Interviewer: One phenylalanine, in a loop of the target, meets both chains of our antibody Fv. The target is a HicA family toxin from a type II toxin-antitoxin system of Alphaproteobacteria.

Its sequence is: MSRKEFDASRMRRMKRIAGRYGLTILTAEKLKVLGQPGGHALRHDETFKIVYGDVPKPFSASLDDIEAYLEKLEAGEA

The starting Fv, numbered sequentially along each chain, is: VH: QVQLVQSGGGVVQPGRSLKLSCLASGYTISDYQMNWVKQRPGRGLEWIGRISRGKGITHYNQDFKDRFTISRDKSKNTLYLQMNSLRPEDTAVYYCARFDEGLLDDWGQGTLVTVSS VL: DIQMTQSPSTLSASVGDRVTITCKASENIQTFLSWYQQKPGKAPKLLIYGATSLQTGVPSRFSGSGSGTDFTLTISSLQPDDFATYYCGQTGSPLLTFGQGTKVEVK

Modelled complex:
């Protein structure tokens, strides 16, 4: 599995998990919003409000941070 | 490589119902929020609603909420628009579109619905 | 509801002209603004996303600018293939809305 295939597979998994909790992973570089290079946020699918990744700055969560947040949601549900 | 192929349009009388289909290939439809968009002849684009990925929660433009229902069938990888109590002003081309990180980045070819007596 | 107002509604231009289309949102939508091109009988095609980013395969003569409420689509040197109708659309709120469109036609 190449680096690109691994990264794409990881993102697909995380998007699927986020979807179960009604959340969308937003990428600052893709959307050209203020944030850190490579930064992300989670947005609520129904309200479009940012749930995570806007502290201390907009789109300031790393992909690792997003993953940890989603794992916490799964653990709390179990 | 990704594609949305639409079907199910036609001519119907006022007050009747019609169900439009939108088949996805190149990706799993339930991994994305999917949208329907209306365009009357010679007019602009009007968002009808969407179905969220995962649990499939639906959201609607208030103008369509009471007559139109969005659904999907994961086993067929197909999105649907059920249109009830059709009126002449529902005559339009209907597009399905994929929503990816706030982008409508993949659109079906459109399906014409004509409501006339 | 966030209203999107495009200007102008119709624009007559010649090949080689610099074309500018504006879009104003009734509320702050940050950069959740896209531009679409539509030709007769065809589906809308995404040109610009995030207010400024070119979609893959879109010629570099297209550019987008703005954030917040005021946005601009620019075609630096109009080509024959660019005669079409252009729409802005916002995805910063749960109710998606589009501008009414700008038809770019031959002078």
């Amino acid at each position: 599995m190449s680096r690109k295939e691994f990264d794409a597979s990881r993102m697909r998994r995380m998007k699927r998990i986020a979807g179960r909790y009604g959340l969308t992973i937003l990428t600052a570089e893709k959307l050209k919003v203020l944030g850190q290079p490579g930064g992300h946020a989670l947005r609520h699918d129904e309200t479009f409000k940012i749930v995570y990744g806007d502290v201390p700055k907009p789109f300031s969560a790393s992909l690792d941070d997003i993953e940890a947040y989603l794992e916490k949601l799964e653990a709390g549900e179990a | 490589q990704v594609q949305l192929v639409q079907s199910g349009g036609g001519v119907v009388q006022p007050g009747r119902s019609l169900k439009l289909s939108c088949l996805a290939s190149g990706y799993t439809i339930s991994d994305y929020q999917m949208n329907w968009v209306k365009q009357r002849p010679g007019r602009g684009l009007e968002w009808i609603g969407r179905i969220s990925r995962g649990k499939g929660i639906t959201h609607y433009n208030q103008d369509f909420k009471d007559r139109f229902t969005i659904s999907r069938d994961k086993s067929k990888n197909t999105l649907y628009l059920q249109m009830n109590s059709l009126r002449p002003e529902d005559t339009a081309v209907y597009y399905c579109a994929r929503f990816d990180e706030g982008l409508l980045d993949d659109w079906g070819q459109g399906t014409l619905v004509t409501v006339s007596s | 509801d966030i209203q999107m107002t495009q200007s102008p509604s119709t624009l007559s231009a010649s090949v080689g002209d610099r074309v500018t289309i504006t879009c104003k949102a009734s509320e702050n939508i940050q950069t959740f603004l896209s531009w679409y091109q539509q030709k007769p009988g065809k589906a809308p095609k995404l040109l610009i996303y995030g207010a400024t980013s070119l979609q893959t395969g879109v010629p570099s003569r297209f550019s987008g600018s703005g954030s917040g409420t005021d946005f601009t689509l620019t075609i630096s040197s109009l080509q024959p293939d660019d005669f079409a109708t252009y729409y802005c659309g916002q995805t910063g709120s749960p109710l998606l809305t589009f501008g009414q469109g700008t038809k770019v036609e031959v002078k």

How do they fit together?

Designer: Every structure and binding verdict here comes from computation, not experiment. That phenylalanine, target F48, lies against heavy R50, heavy F99 and light P94. Heavy D100 and E101 form salt bridges with target K30, while heavy R53 hydrogen-bonds to the target strand at L23 and T24. Each mutant is compared with the parent sequence, meaning the best design so far.

Interviewer: Is light F32I/S93A expected to keep, gain or lose binding?

Designer: It is likely to lose a great deal, so the parent stays. Light F32, in CDR-L1, rests against target L26 and L31, while light S93 only grazes target F48. The mutant has no reliable placement. Isoleucine may be too short to cover those leucines, though neither substitution is tested alone.

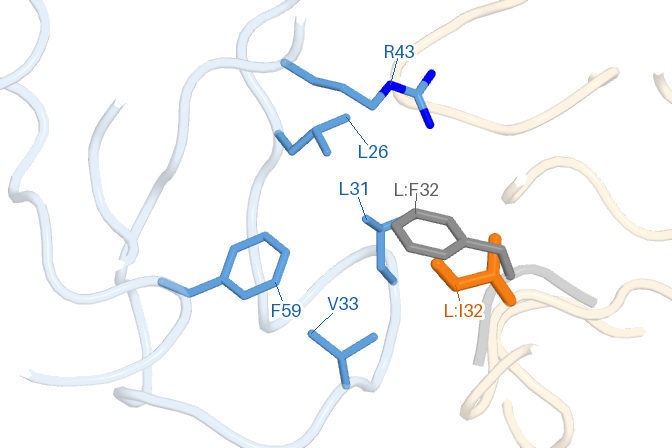
Light F32I near target L26, L31 and R43, with old side chains gray, new ones orange and target residues blue. Throughout, dashed lines are the polar contacts of just the one model drawn; the text counts only contacts that most of the models share.

Interviewer: Would heavy S52F with light T52V help or hurt?

Designer: Hurt badly, by prediction. Both original residues are small, polar and peripheral, heavy S52 near target D45 and light T52 near target K32. The mutant's position is uncertain, but hydrophobic groups may be poor neighbours for those charges.

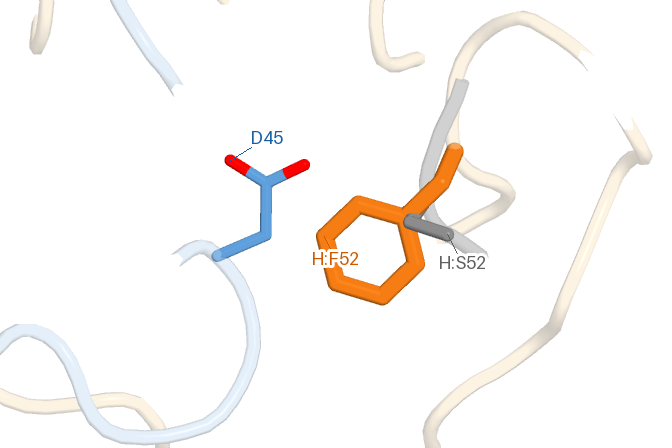
Heavy S52F beside target D45.

Interviewer: What's the likely effect of light G50K/S53R?

Designer: Likely a large loss in binding, with no dependable complex. In the parent's CDR-L2, G50 skims target L31 and K32, and S53 leans on K32. Two added positive charges would plausibly be repelled by target K30 and K32.

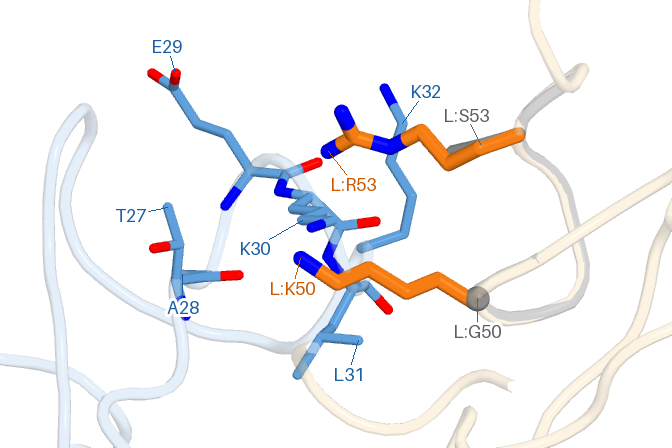
Light G50K/S53R laid onto the parent's pose, beside target K30, L31 and K32.

Interviewer: True or false: heavy Q33N/R50K with light G50L/T91Q would favor binding.

Designer: False; it is predicted to disfavor binding strongly. In the parent, heavy Q33 contacts target D45, heavy R50 meets target F48, and the light T91 backbone hydrogen-bonds to target R43. Leucine might crowd the space at light G50, but with four substitutions and no trustworthy structure, the cause stays open.

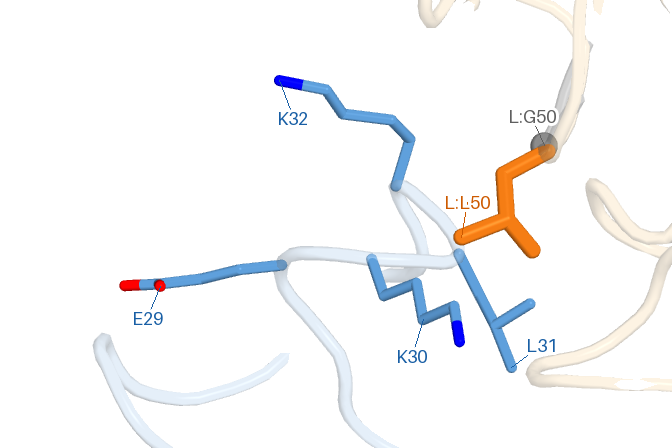
Light G50L laid onto the parent's pose, near target K30, L31 and K32.

Interviewer: Is heavy R50F/F99L a poorer binder than the parent?

Designer: No, it is a better predicted binder and becomes the parent sequence. Both old residues lie against target F48, yet heavy F50 only brushes target D45, and heavy L99 just reaches target R43 and F48. Meanwhile heavy R53 trades target T24 for the K15 backbone and D45, and heavy K55 gains target Y21. The local contacts don't explain the gain; perhaps CDR-H2 settles better.

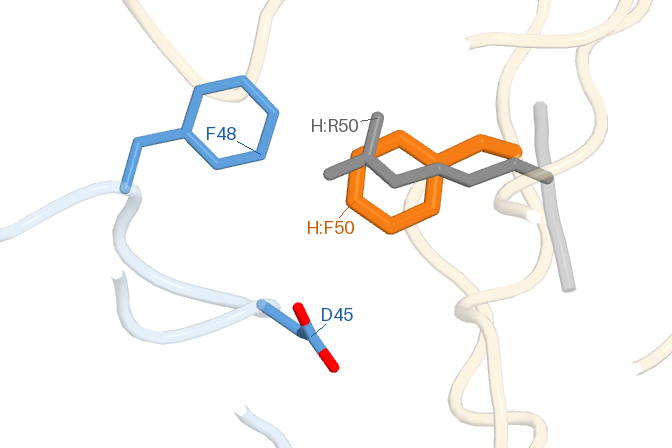
Heavy R50F with target D45 and F48.

Interviewer: How is the thermodynamic favorability of binding affected by heavy D100G with light F32V/T91I/G92R?

Designer: It goes down sharply in the prediction, and no convincing arrangement emerges. Glycine cannot make heavy D100's salt bridge to target K30, and valine offers target L31 less surface than light F32. Either could matter, as could the changes at light 91 and 92, which previously only skirt target F48.

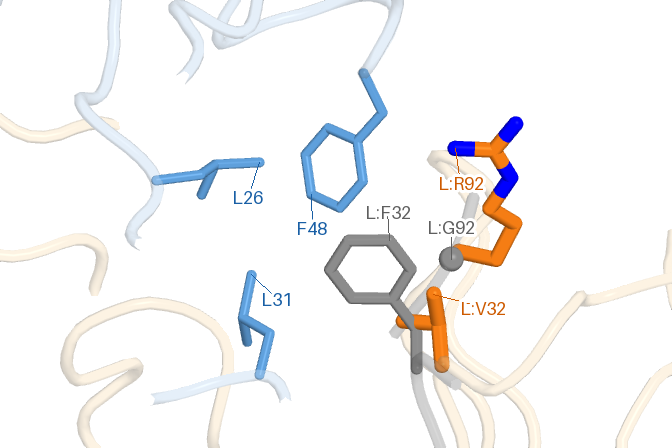
Light F32V/G92R laid onto the parent's pose, with target L26, L31 and F48.

Interviewer: Should heavy Q33N/F50R/R53N/G54Y keep, gain or lose binding?

Designer: It is likely to lose binding. Heavy R50 regains target F48, heavy Y54 covers target G19 and R20, and heavy N33 stays marginal. But heavy N53 only contacts target G19, giving up arginine's hydrogen bonds to the K15 and L23 backbone. That shorter reach may outweigh the additions.

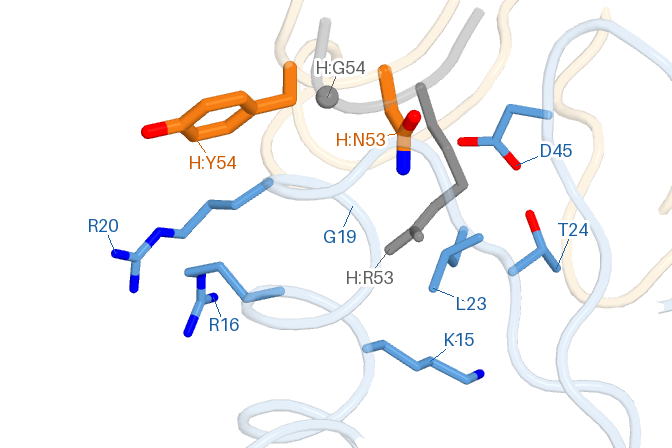
Heavy R53N/G54Y near target K15, G19, R20 and L23.

Interviewer: Does heavy G54Y/K55R/L103I with light P94S help or hurt?

Designer: It is predicted to help, and all four substitutions carry forward. Heavy Y54 lies along the target helix at R16 and G19, where glycine offers almost nothing. Heavy R55 adds a salt bridge to target E46, and heavy I103 sits closer against target K30. Light S94 keeps target T47 and F48 but lets go of E46, while heavy Q33 and F50 close in on F48. No single substitution can take the credit, and G54Y also appears in the previous, weaker mutant.

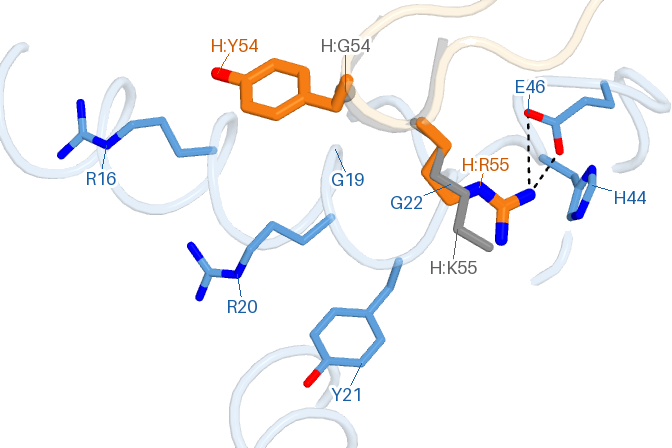
Heavy G54Y/K55R with target R16, G19, Y21 and E46.

Interviewer: What should we expect from heavy F50Y with light L96I?

Designer: Likely a loss in binding. Heavy Y50 keeps target F48 and adds hydrogen bonds to the backbone of D45 and E46. However, heavy S52 loses its bond to target E46, and light I96 drops leucine's contact with F48. New hydrogen bonds need not repay lost packing, since polar groups must shed water to form them.

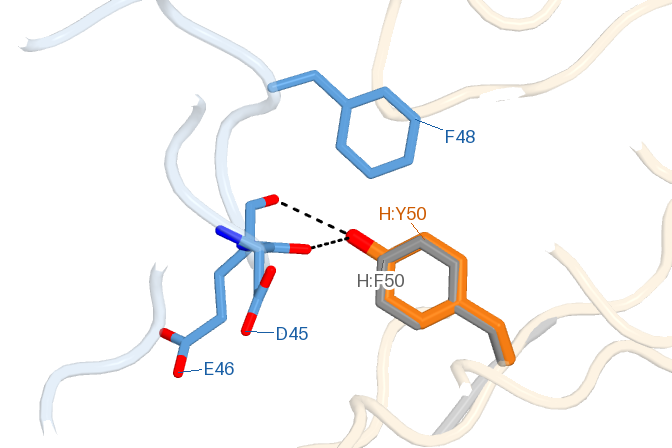
Heavy F50Y beside target D45, E46 and F48.

Interviewer: True or false: heavy L99M with light F32M would improve on the parent.

Designer: False; predicted binding falls. Heavy M99 meets target F48 just as leucine does. Light M32 retains only target L31, whereas phenylalanine also spans L26 and R43. A flexible chain may fill this spot less well than a ring, although the two substitutions aren't separated.

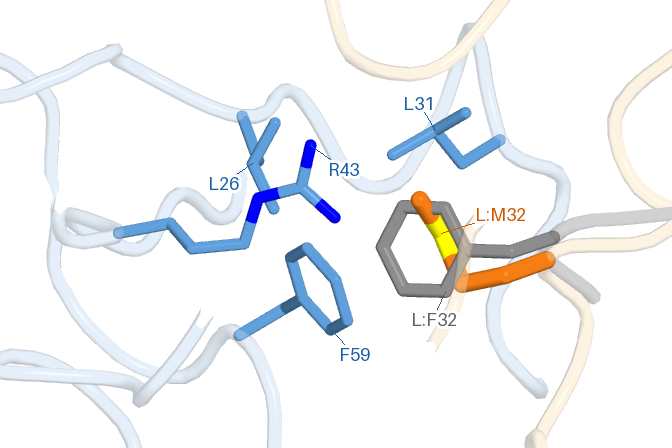
Light F32M with target L26, L31 and R43.

Interviewer: Does heavy S52N/I57V make a poorer binder?

Designer: Yes, a far poorer one in the model. Heavy V57 still touches target E46, but heavy N52 loses serine's hydrogen bond to it. Heavy F50 also leaves E46, and heavy Y54 leaves target R16. These modest changes seem to loosen CDR-H2 more widely.

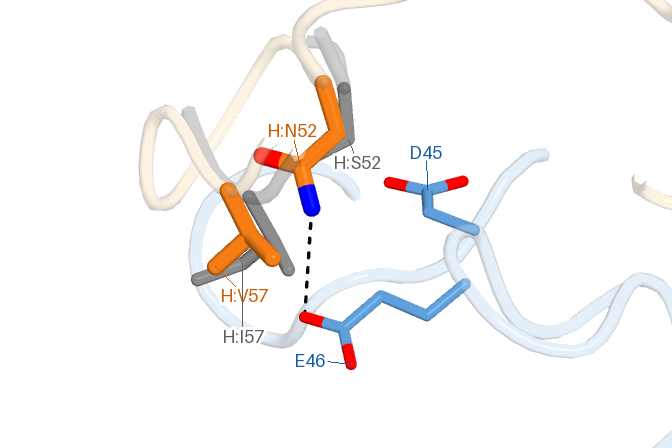
Heavy S52N/I57V beside target D45 and E46.

Interviewer: What happens to the favorability of binding with heavy R55Y and light S93H?

Designer: The computed favorability drops steeply. Heavy Y55 hydrogen-bonds to the backbone of target R20, but arginine's salt bridge to E46 and its contacts with Y21 and G22 disappear. Heavy F50 and S52 release target E46 too. Light 93 remains marginal, so I suspect the heavy substitution.

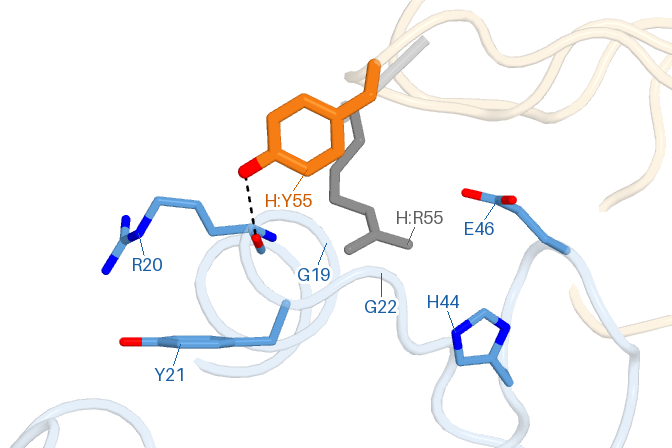
Heavy R55Y among target R20, Y21, G22 and E46.

Interviewer: Is heavy R53W/Y54H with light G50Q/S53Y expected to keep, gain or lose binding?

Designer: It is likely to lose heavily. Light Q50 gains a hydrogen bond to the target L31 backbone, and light Y53 keeps target K32. Heavy W53 hydrogen-bonds to target T24 and D45, but lacks arginine's salt bridge to D45 and its backbone bonds to K15 and L23. Heavy H54 shifts from target R16 to R20. Tryptophan probably cannot replace arginine's charge and multiple donors.

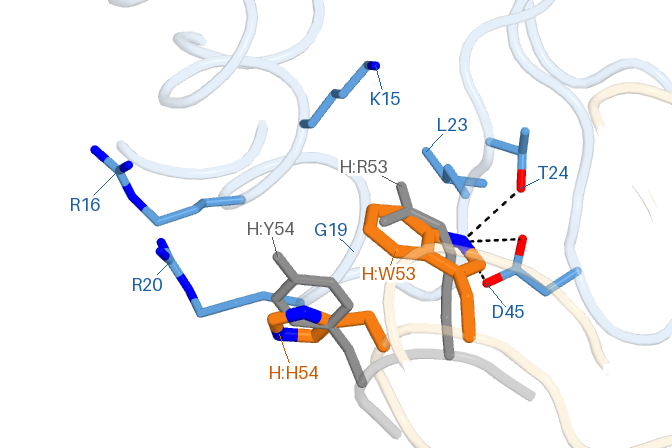
Heavy R53W/Y54H near target K15, R16, L23, T24 and D45.

Interviewer: Would heavy F50R/Y54E help or hurt the interaction?

Designer: Hurt, according to the prediction. Heavy R50 keeps target F48 and hydrogen-bonds to the E46 backbone, but heavy Q33 leaves F48 and heavy S52 leaves E46. Glutamate might seem suited to the basic target helix, yet heavy E54 only rests against G19 and R20, forming no salt bridge and losing tyrosine's contact with R16.

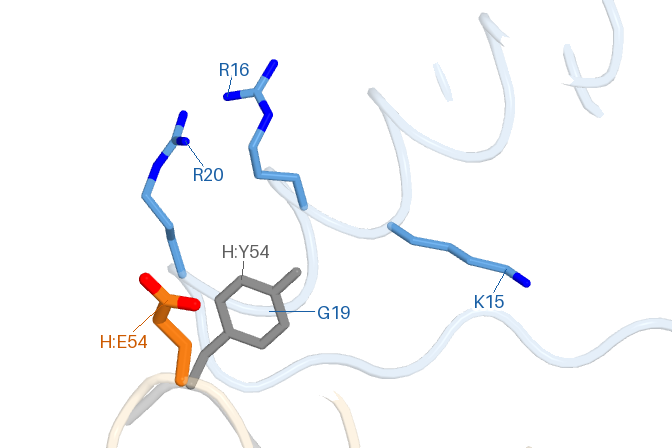
Heavy Y54E beside target K15, R16, G19 and R20.

Interviewer: What's the likely effect of heavy G102T with light F32Y?

Designer: Likely a gain in binding, and this becomes the parent sequence. Heavy T102 reaches target L31, where glycine merely grazes R43. Heavy I103 joins it, and the heavy E101 backbone hydrogen-bonds to target R43. Light Y32 touches the target leucines more lightly than phenylalanine, so CDR-H3 may be taking over that patch. Heavy F50 and S52 lose target E46 here too, so that loss alone need not be costly.

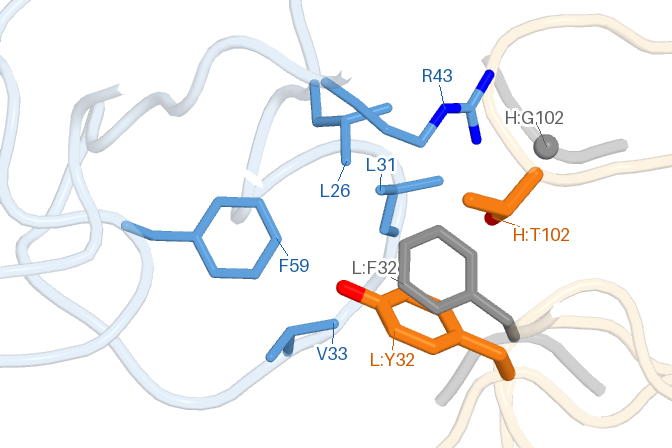
Heavy G102T and light F32Y around target L26, L31 and R43.

Interviewer: True or false: light S93W/S94F would favor binding.

Designer: False; it is expected to disfavor binding. Light W93 still hardly reaches target F48, and light F94 meets the same T47 and F48 as serine. The added bulk finds no new partners, while heavy E101 loses its packing against target K30.

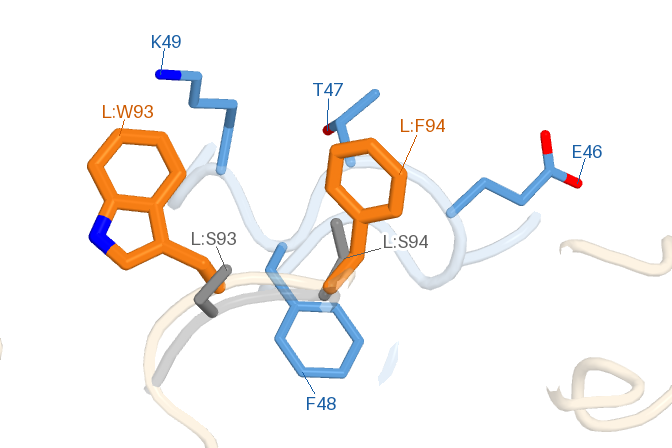
Light S93W/S94F beside target E46, T47 and F48.

Interviewer: Is heavy Q33K/D100V/I103F with light T31M a poorer binder than the parent?

Designer: Yes, far poorer by prediction, with no credible binding position. Valine removes heavy D100's salt bridge to target K30, a plausible cause. But heavy Q33 at target F48, heavy I103 at target L31 and light T31 near target V33 all change as well.

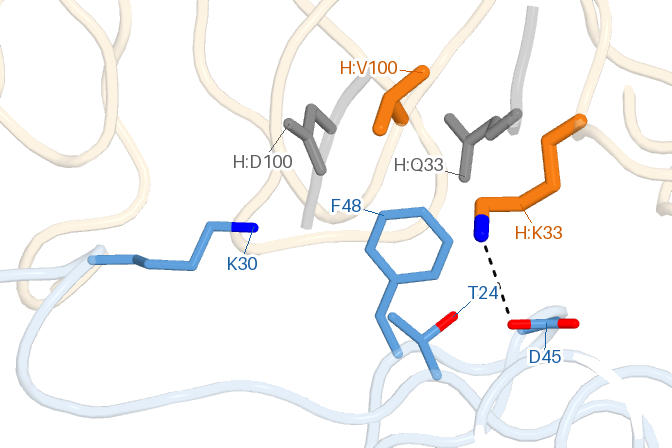
Heavy Q33K/D100V with target T24, K30, D45 and F48.

Interviewer: Which design comes out best overall?

Designer: The one carrying heavy R50F/G54Y/K55R/F99L/G102T/L103I and light F32Y/P94S. Its predicted binding is far better than the start's, and its interface is modelled with confidence.

Its sequence is: VH: QVQLVQSGGGVVQPGRSLKLSCLASGYTISDYQMNWVKQRPGRGLEWIGFISRYRGITHYNQDFKDRFTISRDKSKNTLYLQMNSLRPEDTAVYYCARLDETILDDWGQGTLVTVSS VL: DIQMTQSPSTLSASVGDRVTITCKASENIQTYLSWYQQKPGKAPKLLIYGATSLQTGVPSRFSGSGSGTDFTLTISSLQPDDFATYYCGQTGSSLLTFGQGTKVEVK

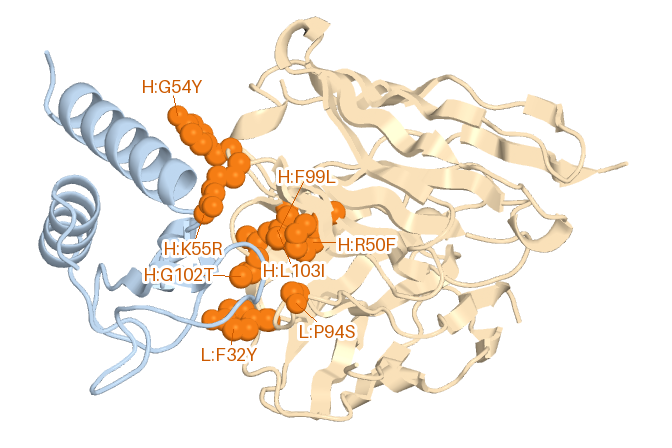
The final complex, target pale blue and binder pale orange, with side chains that differ from the start as orange spheres.

Interviewer: So what does this target want from a binder?

Designer: The predictions favor acidic residues at heavy 100 and 101, pairing with target K30, with E101 also bonding to T27 and R43. They favor arginine at heavy 53 for the target backbone at K15 and L23, followed by tyrosine and arginine at heavy 54 and 55 along the helix, and serine and isoleucine at heavy 52 and 57 near target E46. Target F48 is best surrounded by heavy Q33, F50 and L99 and a small light S94. Target L31 suits the branched heavy T102 and I103, with an aromatic light 32 nearby.

They disfavor removing the heavy D100 charge, replacing either CDR-H2 arginine, putting positive charge in CDR-L2 near the target's lysines, and adding large rings at light 93 and 94. Since every mutant combines substitutions, each of these preferences remains an inference.